The starting design is a 94-residue helical minibinder that lies against a bacterial MmcQ/YjbR family DNA-binding protein. All structures and binding changes described here come from computational assessment of predicted interfaces, and none is measured.

Target sequence: MRTRKEVIEFCMSLKQVYEDYPFHDSNWTLMRHEMNKKTFAFIFERNGHIWVNIKCDPEWILVWRETYDSVVPAFHMNKKYWNSIILDGSVPDEDIKRMIGESYDLIQAGIRRQK

Starting binder sequence: MSEEPLFKELVRKMELYADKLLRKKPDISLEELAREVRKFAVRLARGYRLLVEGRSKTVREIYKDYPGLSDEEVDKIVEKAYKKVVEELKKRLQ

Predicted starting complex, target first:
Amino acid sequence: MRTRKEVIEFCMSLKQVYEDYPFHDSNWTLMRHEMNKKTFAFIFERNGHIWVNIKCDPEWILVWRETYDSVVPAFHMNKKYWNSIILDGSVPDEDIKRMIGESYDLIQAGIRRQK
Amino acid sequence: MSEEPLFKELVRKMELYADKLLRKKPDISLEELAREVRKFAVRLARGYRLLVEGRSKTVREIYKDYPGLSDEEVDKIVEKAYKKVVEELKKRLQ
């Protein structure tokens, strides 16, 4: 998975998703939940690669950064909760899909701690 | 059976982490490298225990092959993966 089109197609497969271009800069594609209008993936081109900003579980955010050189603190987002995935071929499709899928679920309903 | 996919994933992630440390510090000793990989393994165990208990429907579908593992079972699999990675690092660096 390397292109904007590939990421959009995967995001659309998660159901009740739309792509949005709220900025004058058309470089930014926002993948949003239809129900709450919230963005779970920001897709943009930077430095010759597609980047995807996603929200991460706090227990995994550093693990992803430690595992992959191409997973970094998010560009233009709160780095405490968000990572950027640089789609340079070094992150396997399974892990890209997992990070997007987790962001999709976190943004849709919020994850409550078990009592 | 359900433990084998987790074991393979843990070995892969620990190997990626070890390779990253070797690129950043090529003169790292085996002892220090193994110690750092063990610290990373502890973080992986915590993360996977929370993932198994997590409420993310999409993530649960990706990990449907890891059903119902206890914290003890996750920790045993992590320790097994760590030992395998350290043994492979010993062979590679010696």
């Amino acid at each position: 998975m390397r292109t904007r089109k590939e990421v959009i197609e995967f995001c659309m497969s998660l159901k009740q998703v739309y792509e949005d271009y709220p900025f004058h800069d058309s470089n930014w594609t926002l993948m949003r939940h239809e129900m709450n209008k919230k963005t779970f993936a920001f897709i943009f081109e930077r430095n010759g690669h597609i980047w995807v900003n996603i929200k991460c579980d706090p227990e995994w955010i550093l693990v992803w950064r430690e595992t992959y050189d191409s997973v970094v603190p998010a560009f233009h987002m709160n780095k405490k909760y968000w990572n950027s995935i640089i789609l340079d071929g070094s992150v396997p499709d399974e892990d890209i899909k997992r990070m997007i899928g987790e962001s999709y679920d976190l943004i849709q309903a919020g994850i409550r701690r078990q009592k | 059976m359900s433990e084998e996919p987790l074991f393979k994933e843990l070995v892969r992630k620990m190997e990626l982490y070890a390779d990253k440390l070797l690129r950043k510090k090529p003169d790292i000793s085996l002892e220090e490298l193994a110690r750092e990989v063990r610290k990373f393994a502890v973080r992986l165990a915590r993360g996977y225990r929370l993932l198994v208990e997590g409420r993310s429907k999409t993530v649960r579908e990706i990990y449907k092959d890891y059903p119902g593992l206890s914290d003890e079972e996750v920790d045993k699999i992590v320790e097994k993966a760590y030992k395998k990675v350290v043994e492979e690092l010993k062979k590679r660096l010696q």

The binder's first helix runs along target residues Trp64 to Asp69 and reaches Asp95, offering several basic side chains to an acidic surface. Its second helix covers target Glu59, Trp60, Val63 and Glu66. The following loop meets target Glu102 and Asp105, and the third helix rests on target Arg98. Each round mutates the best binder so far, called the incumbent.

In round 1, the variant combining Ser56 to Leu, Thr58 to Ser and Leu93 to Phe shows essentially unchanged predicted binding. In the binder's loop, position 56 trades a hydrogen bond to target Asp105 for packing against Glu102, while position 58 keeps its bonds to Asp105 but leaves target Gly101. Position 93, in the fourth helix, has no stable contact either way. The starting design remains the incumbent.

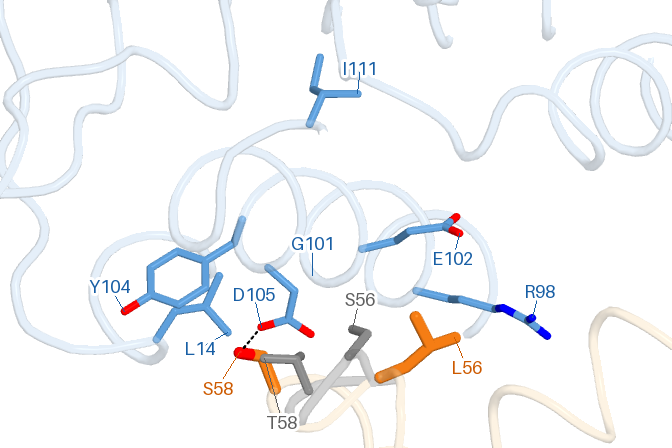
Thr58 to Ser and Ser56 to Leu near target Gly101, Glu102 and Asp105, with old side chains gray, new ones orange and target residues blue. Here and below, any dashes link polar atoms that lie close in one sampled model; a bond that most other predictions lack is treated as absent in the text.

If Arg43 is mutated to Gln, as in round 2, predicted binding goes down. The arginine, on the second helix, forms a salt bridge with target Glu66. The variant cannot be placed reliably on the target, so loss of that charge pair is a plausible cause rather than a demonstrated one. Arg43 stays.

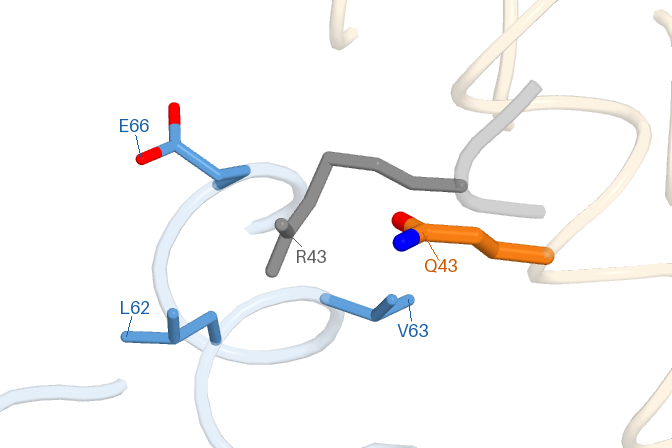
Arg43 to Gln beside target Leu62, Val63 and Glu66.

For the round 3 variant, Tyr17 to Phe with Ser29 to Thr and Ser56 to Leu, predicted affinity rises. Position 17, on the first helix, lies against target Glu66 with or without its hydroxyl, and loop position 29 makes no lasting contact. Leu56 again exchanges the bond to target Asp105 for packing on Glu102. No single mutation can be credited, and all three pass into the new incumbent.

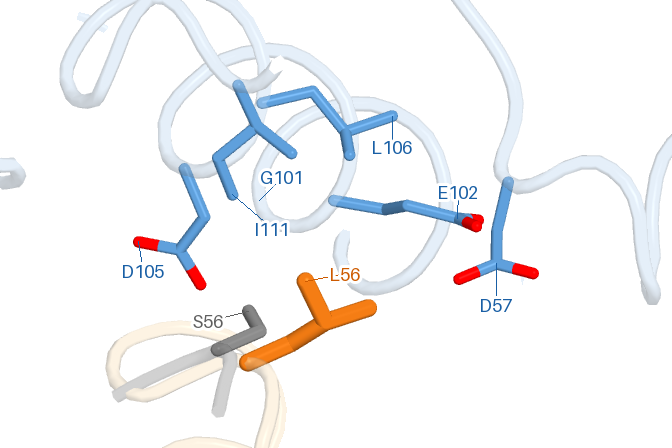
Ser56 to Leu among target Glu102, Asp105 and Leu106.

In round 4, Tyr48 to Gln is predicted to impair binding. The tyrosine, on the second helix, rests against target Trp60, whereas glutamine only grazes Trp60 and Arg98. A flexible polar side chain is probably a poor substitute for a ring beside the indole, and the mutation is dropped.

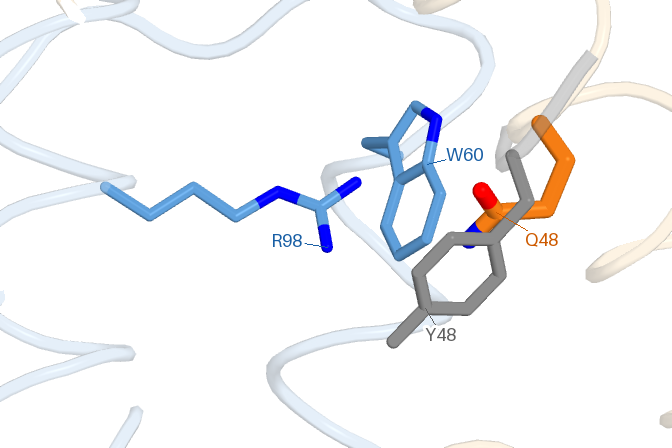
Tyr48 to Gln with target Trp60 and Arg98.

The round 5 variant, carrying Leu16 to Val, Lys20 to Leu and Val59 to Ile, shows greatly reduced predicted binding. On the incumbent's first helix, Leu16 covers target Thr67 and Tyr68, while Lys20 bonds to the backbone of target Arg65 and pairs with Asp69. Val59, in the loop, touches target Arg98, Gly101 and Glu102. Leucine cannot make the lysine's polar contacts, but with three changes and no dependable pose the blame cannot be assigned. None is kept.

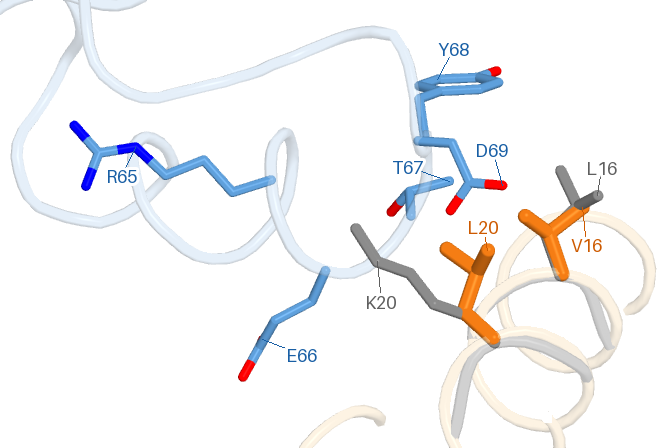
Lys20 to Leu and Leu16 to Val, laid onto the earlier design's pose, beside target Arg65 to Asp69.

If Tyr66 is changed to Val, in round 6, computed binding goes down. Neither residue at this binder loop position contacts the target consistently, so the contacts do not explain the result. The tyrosine, which may support the binder's own fold, is retained.

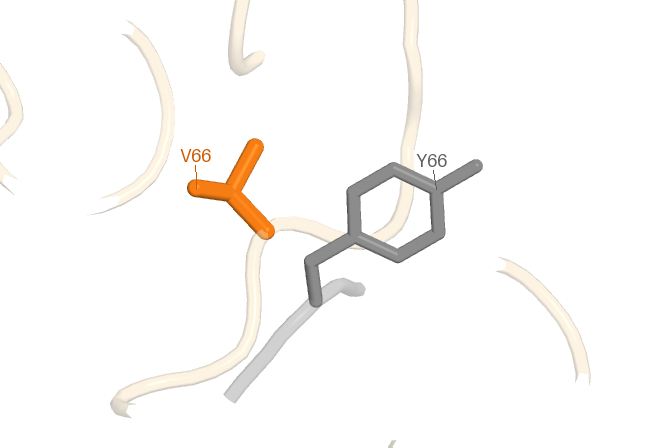
Tyr66 to Val, with the old binder laid onto the new pose and no target residue close enough to draw.

For the Lys13 to Tyr variant of round 7, modelled affinity rises. The lysine, on the first helix, lies against target Trp64 and Thr67 and forms a salt bridge with Asp95. Tyrosine keeps the Trp64 contact and both packs against and hydrogen-bonds to Asp95, suggesting that a ring with a polar tip suits this partly aromatic, partly acidic site. Target Arg98 also gains a salt bridge from binder Glu9 and a hydrogen bond from binder Tyr48. The variant becomes the incumbent.

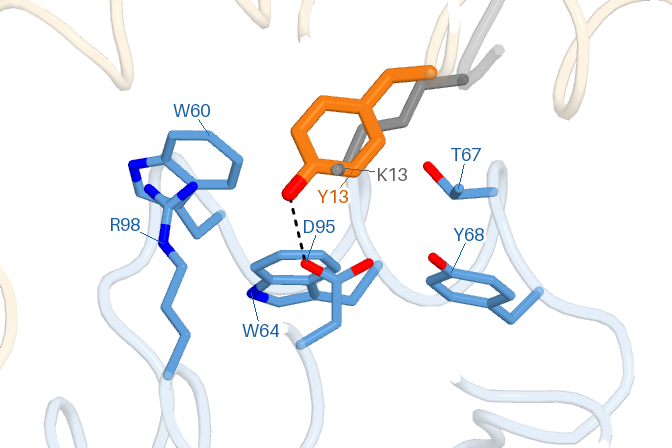
Lys13 to Tyr among target Trp64, Thr67, Asp95 and Arg98.

In round 8, Tyr63 to Asn is expected to make little difference to binding. This third-helix tyrosine packs against target Arg98 and hydrogen-bonds to it, while asparagine scarcely reaches it. The arginine's other partners may make the loss tolerable. The incumbent keeps Tyr63.

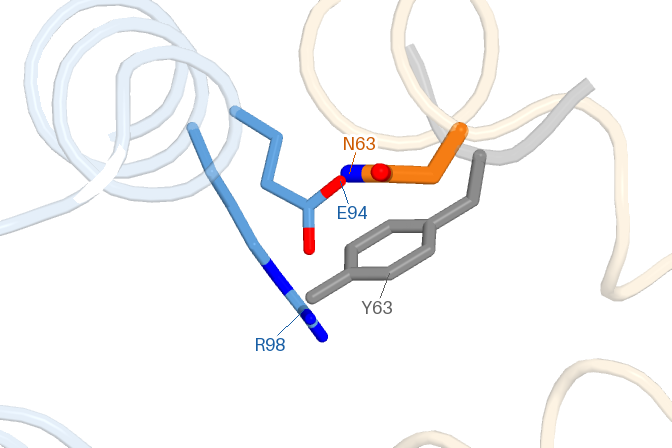
Tyr63 to Asn near target Glu94 and Arg98.

The Tyr13 to Trp variant of round 9 shows sharply reduced predicted binding. Tryptophan lies against target Trp60 and Trp64 but gives up both the packing and the hydrogen bond with Asp95. Both lysine and tyrosine engage that carboxylate, so extra aromatic contact apparently cannot replace it, though the larger ring may also fit poorly. Tyr13 stays.

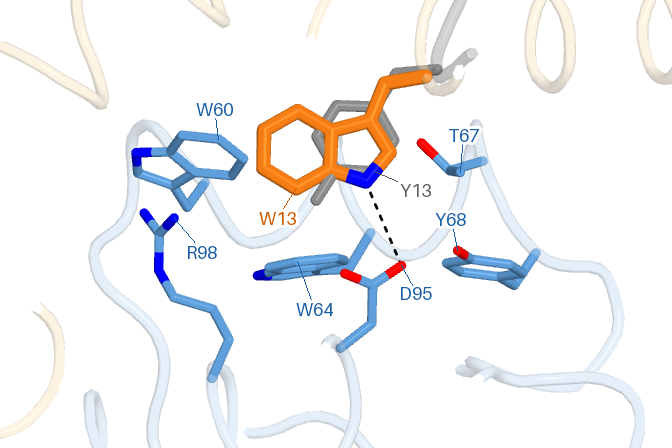
Tyr13 to Trp with target Trp60, Trp64 and Asp95.

If Leu51 is mutated to Ile, in round 10, predicted binding goes up. The leucine, on the second helix, only brushes target Arg98, whereas isoleucine settles against target Trp60. Since the two are isomers, the gain probably reflects shape, with branching nearer the backbone placing nonpolar surface beside the indole. Ile51 is carried forward.

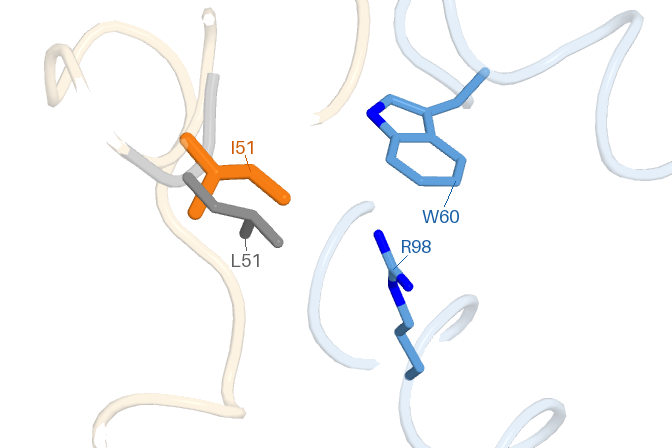
Leu51 to Ile beside target Trp60 and Arg98.

For the Val59 to Ser variant of round 11, computed affinity rises. By now this loop valine makes only glancing contact with target Leu14, Arg98, Gly101 and Asp105, and serine merely skims Asp105. No new contact explains the gain, although a small polar residue may be easier to accommodate in a loosely packed loop. Ser59 joins the incumbent.

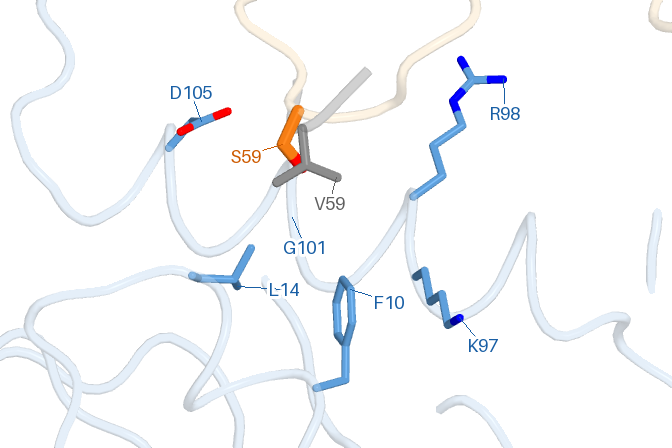
Val59 to Ser near target Leu14, Arg98, Gly101 and Asp105.

In round 12, Ser59 to Tyr is predicted to make no real difference to binding. Where serine hardly meets the target, tyrosine packs against its Phe10, Leu14 and Lys97. Added contact evidently need not bring an advantage at this position, and the serine remains.

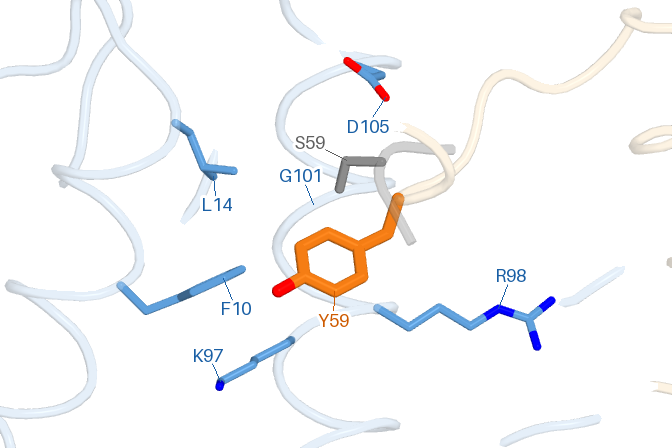
Ser59 to Tyr with target Phe10, Leu14 and Lys97.

The round 13 variant, with Tyr48 to Trp, Ile62 to Leu and Asp71 to Gly, shows reduced predicted binding. Trp48 still meets target Trp60 but lacks the tyrosine's hydrogen bond to Arg98. Leu62, on the third helix, gains only marginal contacts, and position 71, on the fourth, has no steady ones. The missing bond is one candidate cause and glycine's tendency to loosen helices is another. All three mutations are set aside.

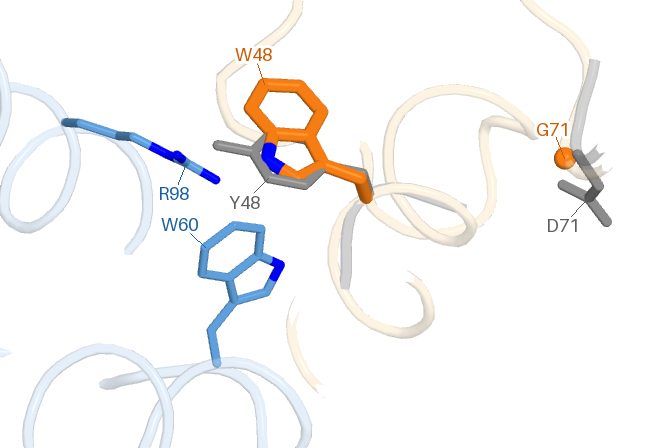
Tyr48 to Trp and Asp71 to Gly, shown with target Trp60 and Arg98.

If Tyr48 to Trp is made alone, in round 14, predicted binding goes down steeply. The tryptophan makes only slight contact with target Trp60 and Arg98, in place of the tyrosine's packing and hydrogen bond. This mutation is therefore sufficient for a loss. Together with the glutamine result, it suggests that the site favors tyrosine's particular size and shape, and Tyr48 stays.

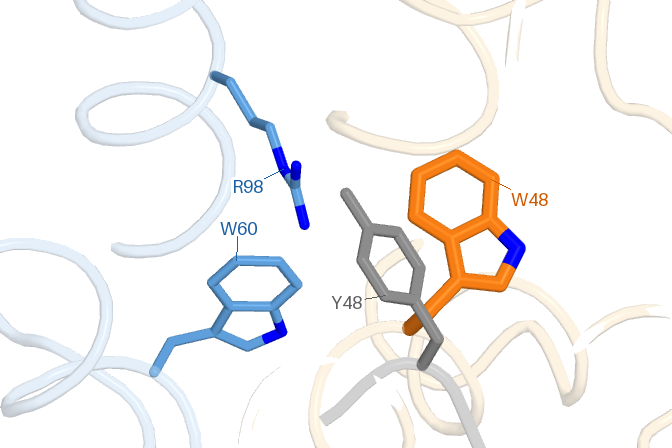
Tyr48 to Trp beside target Trp60 and Arg98.

For the round 15 variant, Tyr48 to Trp with Leu50 to Thr and Arg60 to Glu, modelled affinity falls far below the incumbent's. Trp48 lies against target Trp60, again without the bond to Arg98. Thr50, on the second helix, keeps the leucine's contact with target Glu59 and adds a hydrogen bond to target Trp60, while binder loop position 60 has no stable contact. Neither companion appears to compensate for the tryptophan, and the incumbent stands.

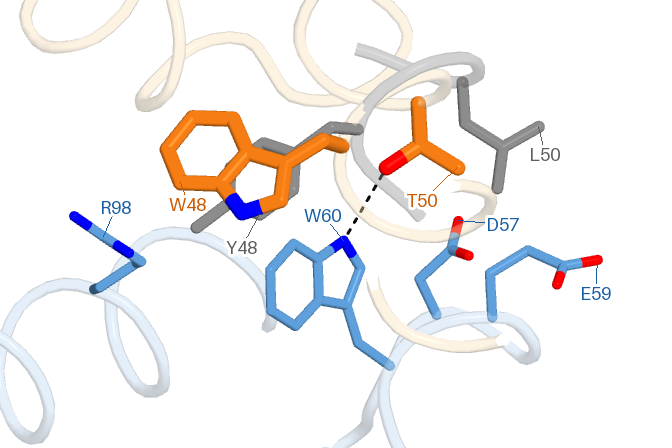
Tyr48 to Trp and Leu50 to Thr near target Glu59, Trp60 and Arg98.

In round 16, Thr58 to Ser is expected to leave binding about the same. The loop threonine now packs against target Glu102 and hydrogen-bonds to it, and serine retains only the packing. The bond may be worth little because water can replace it. Thr58 is kept.

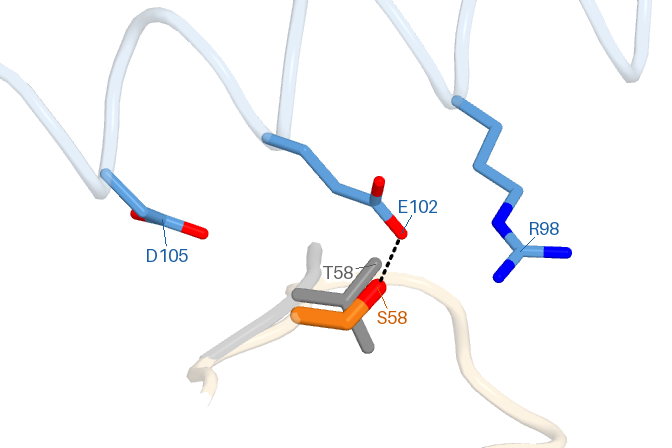
Thr58 to Ser with target Arg98, Glu102 and Asp105.

The Leu50 to Thr variant of round 17 shows essentially unchanged predicted binding. Both side chains rest on target Glu59, and threonine again adds a hydrogen bond to target Trp60, perhaps offsetting its smaller nonpolar surface. This result makes Thr50 an unlikely cause of the fall in round 15. Leu50 remains.

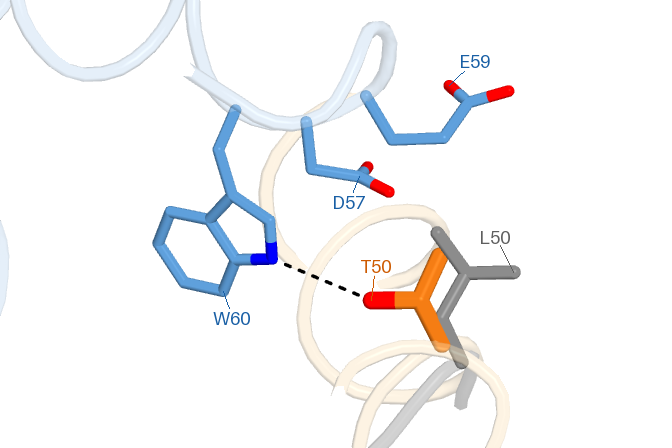
Leu50 to Thr beside target Asp57, Glu59 and Trp60.

The best design is the incumbent established in round 11, which has a confidently modelled interface and is predicted to bind far better than the start. It carries Lys13 to Tyr, Tyr17 to Phe, Ser29 to Thr, Leu51 to Ile, Ser56 to Leu and Val59 to Ser.

Final binder sequence: MSEEPLFKELVRYMELFADKLLRKKPDITLEELAREVRKFAVRLARGYRLIVEGRLKTSREIYKDYPGLSDEEVDKIVEKAYKKVVEELKKRLQ

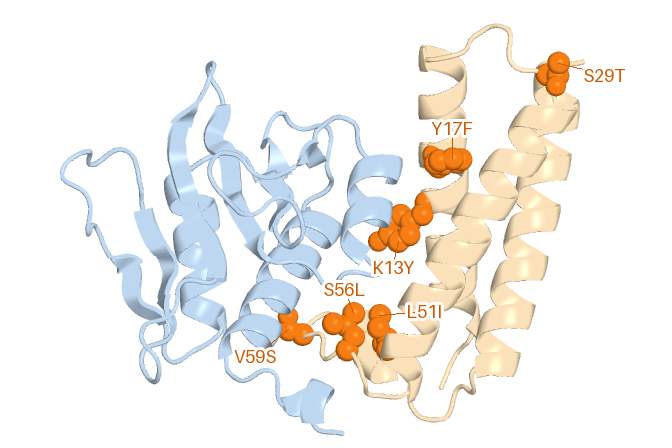
The whole final complex, with the target pale blue, the binder pale orange and side chains that differ from the start as orange spheres.

Against this target, the predictions favor tyrosine at binder positions 13 and 48, where each ring packs against a target tryptophan (Trp64 and Trp60, respectively) and each residue hydrogen-bonds to target Asp95 or Arg98. They also favor nonpolar cover for target Trp60, supplied by binder Ile51 alongside Leu44 and Leu56. Basic side chains meet the acidic surface, with binder Arg12 pairing with target Asp95, Lys20 and Arg23 with target Asp69, and Arg43 with target Glu66, although only Arg43 is tested alone. Binder Leu16, Phe17 and Phe40 provide the neighboring packing.

Binder positions 50, 58 and 63 tolerate the small polar residues tried, and position 59 does better with serine than valine, with tyrosine about equal to serine. The predictions disfavor tryptophan at 13 or 48, glutamine at 43 or 48, the combined mutations of round 5, and valine in place of binder Tyr66, even though that residue has no steady contact with the target.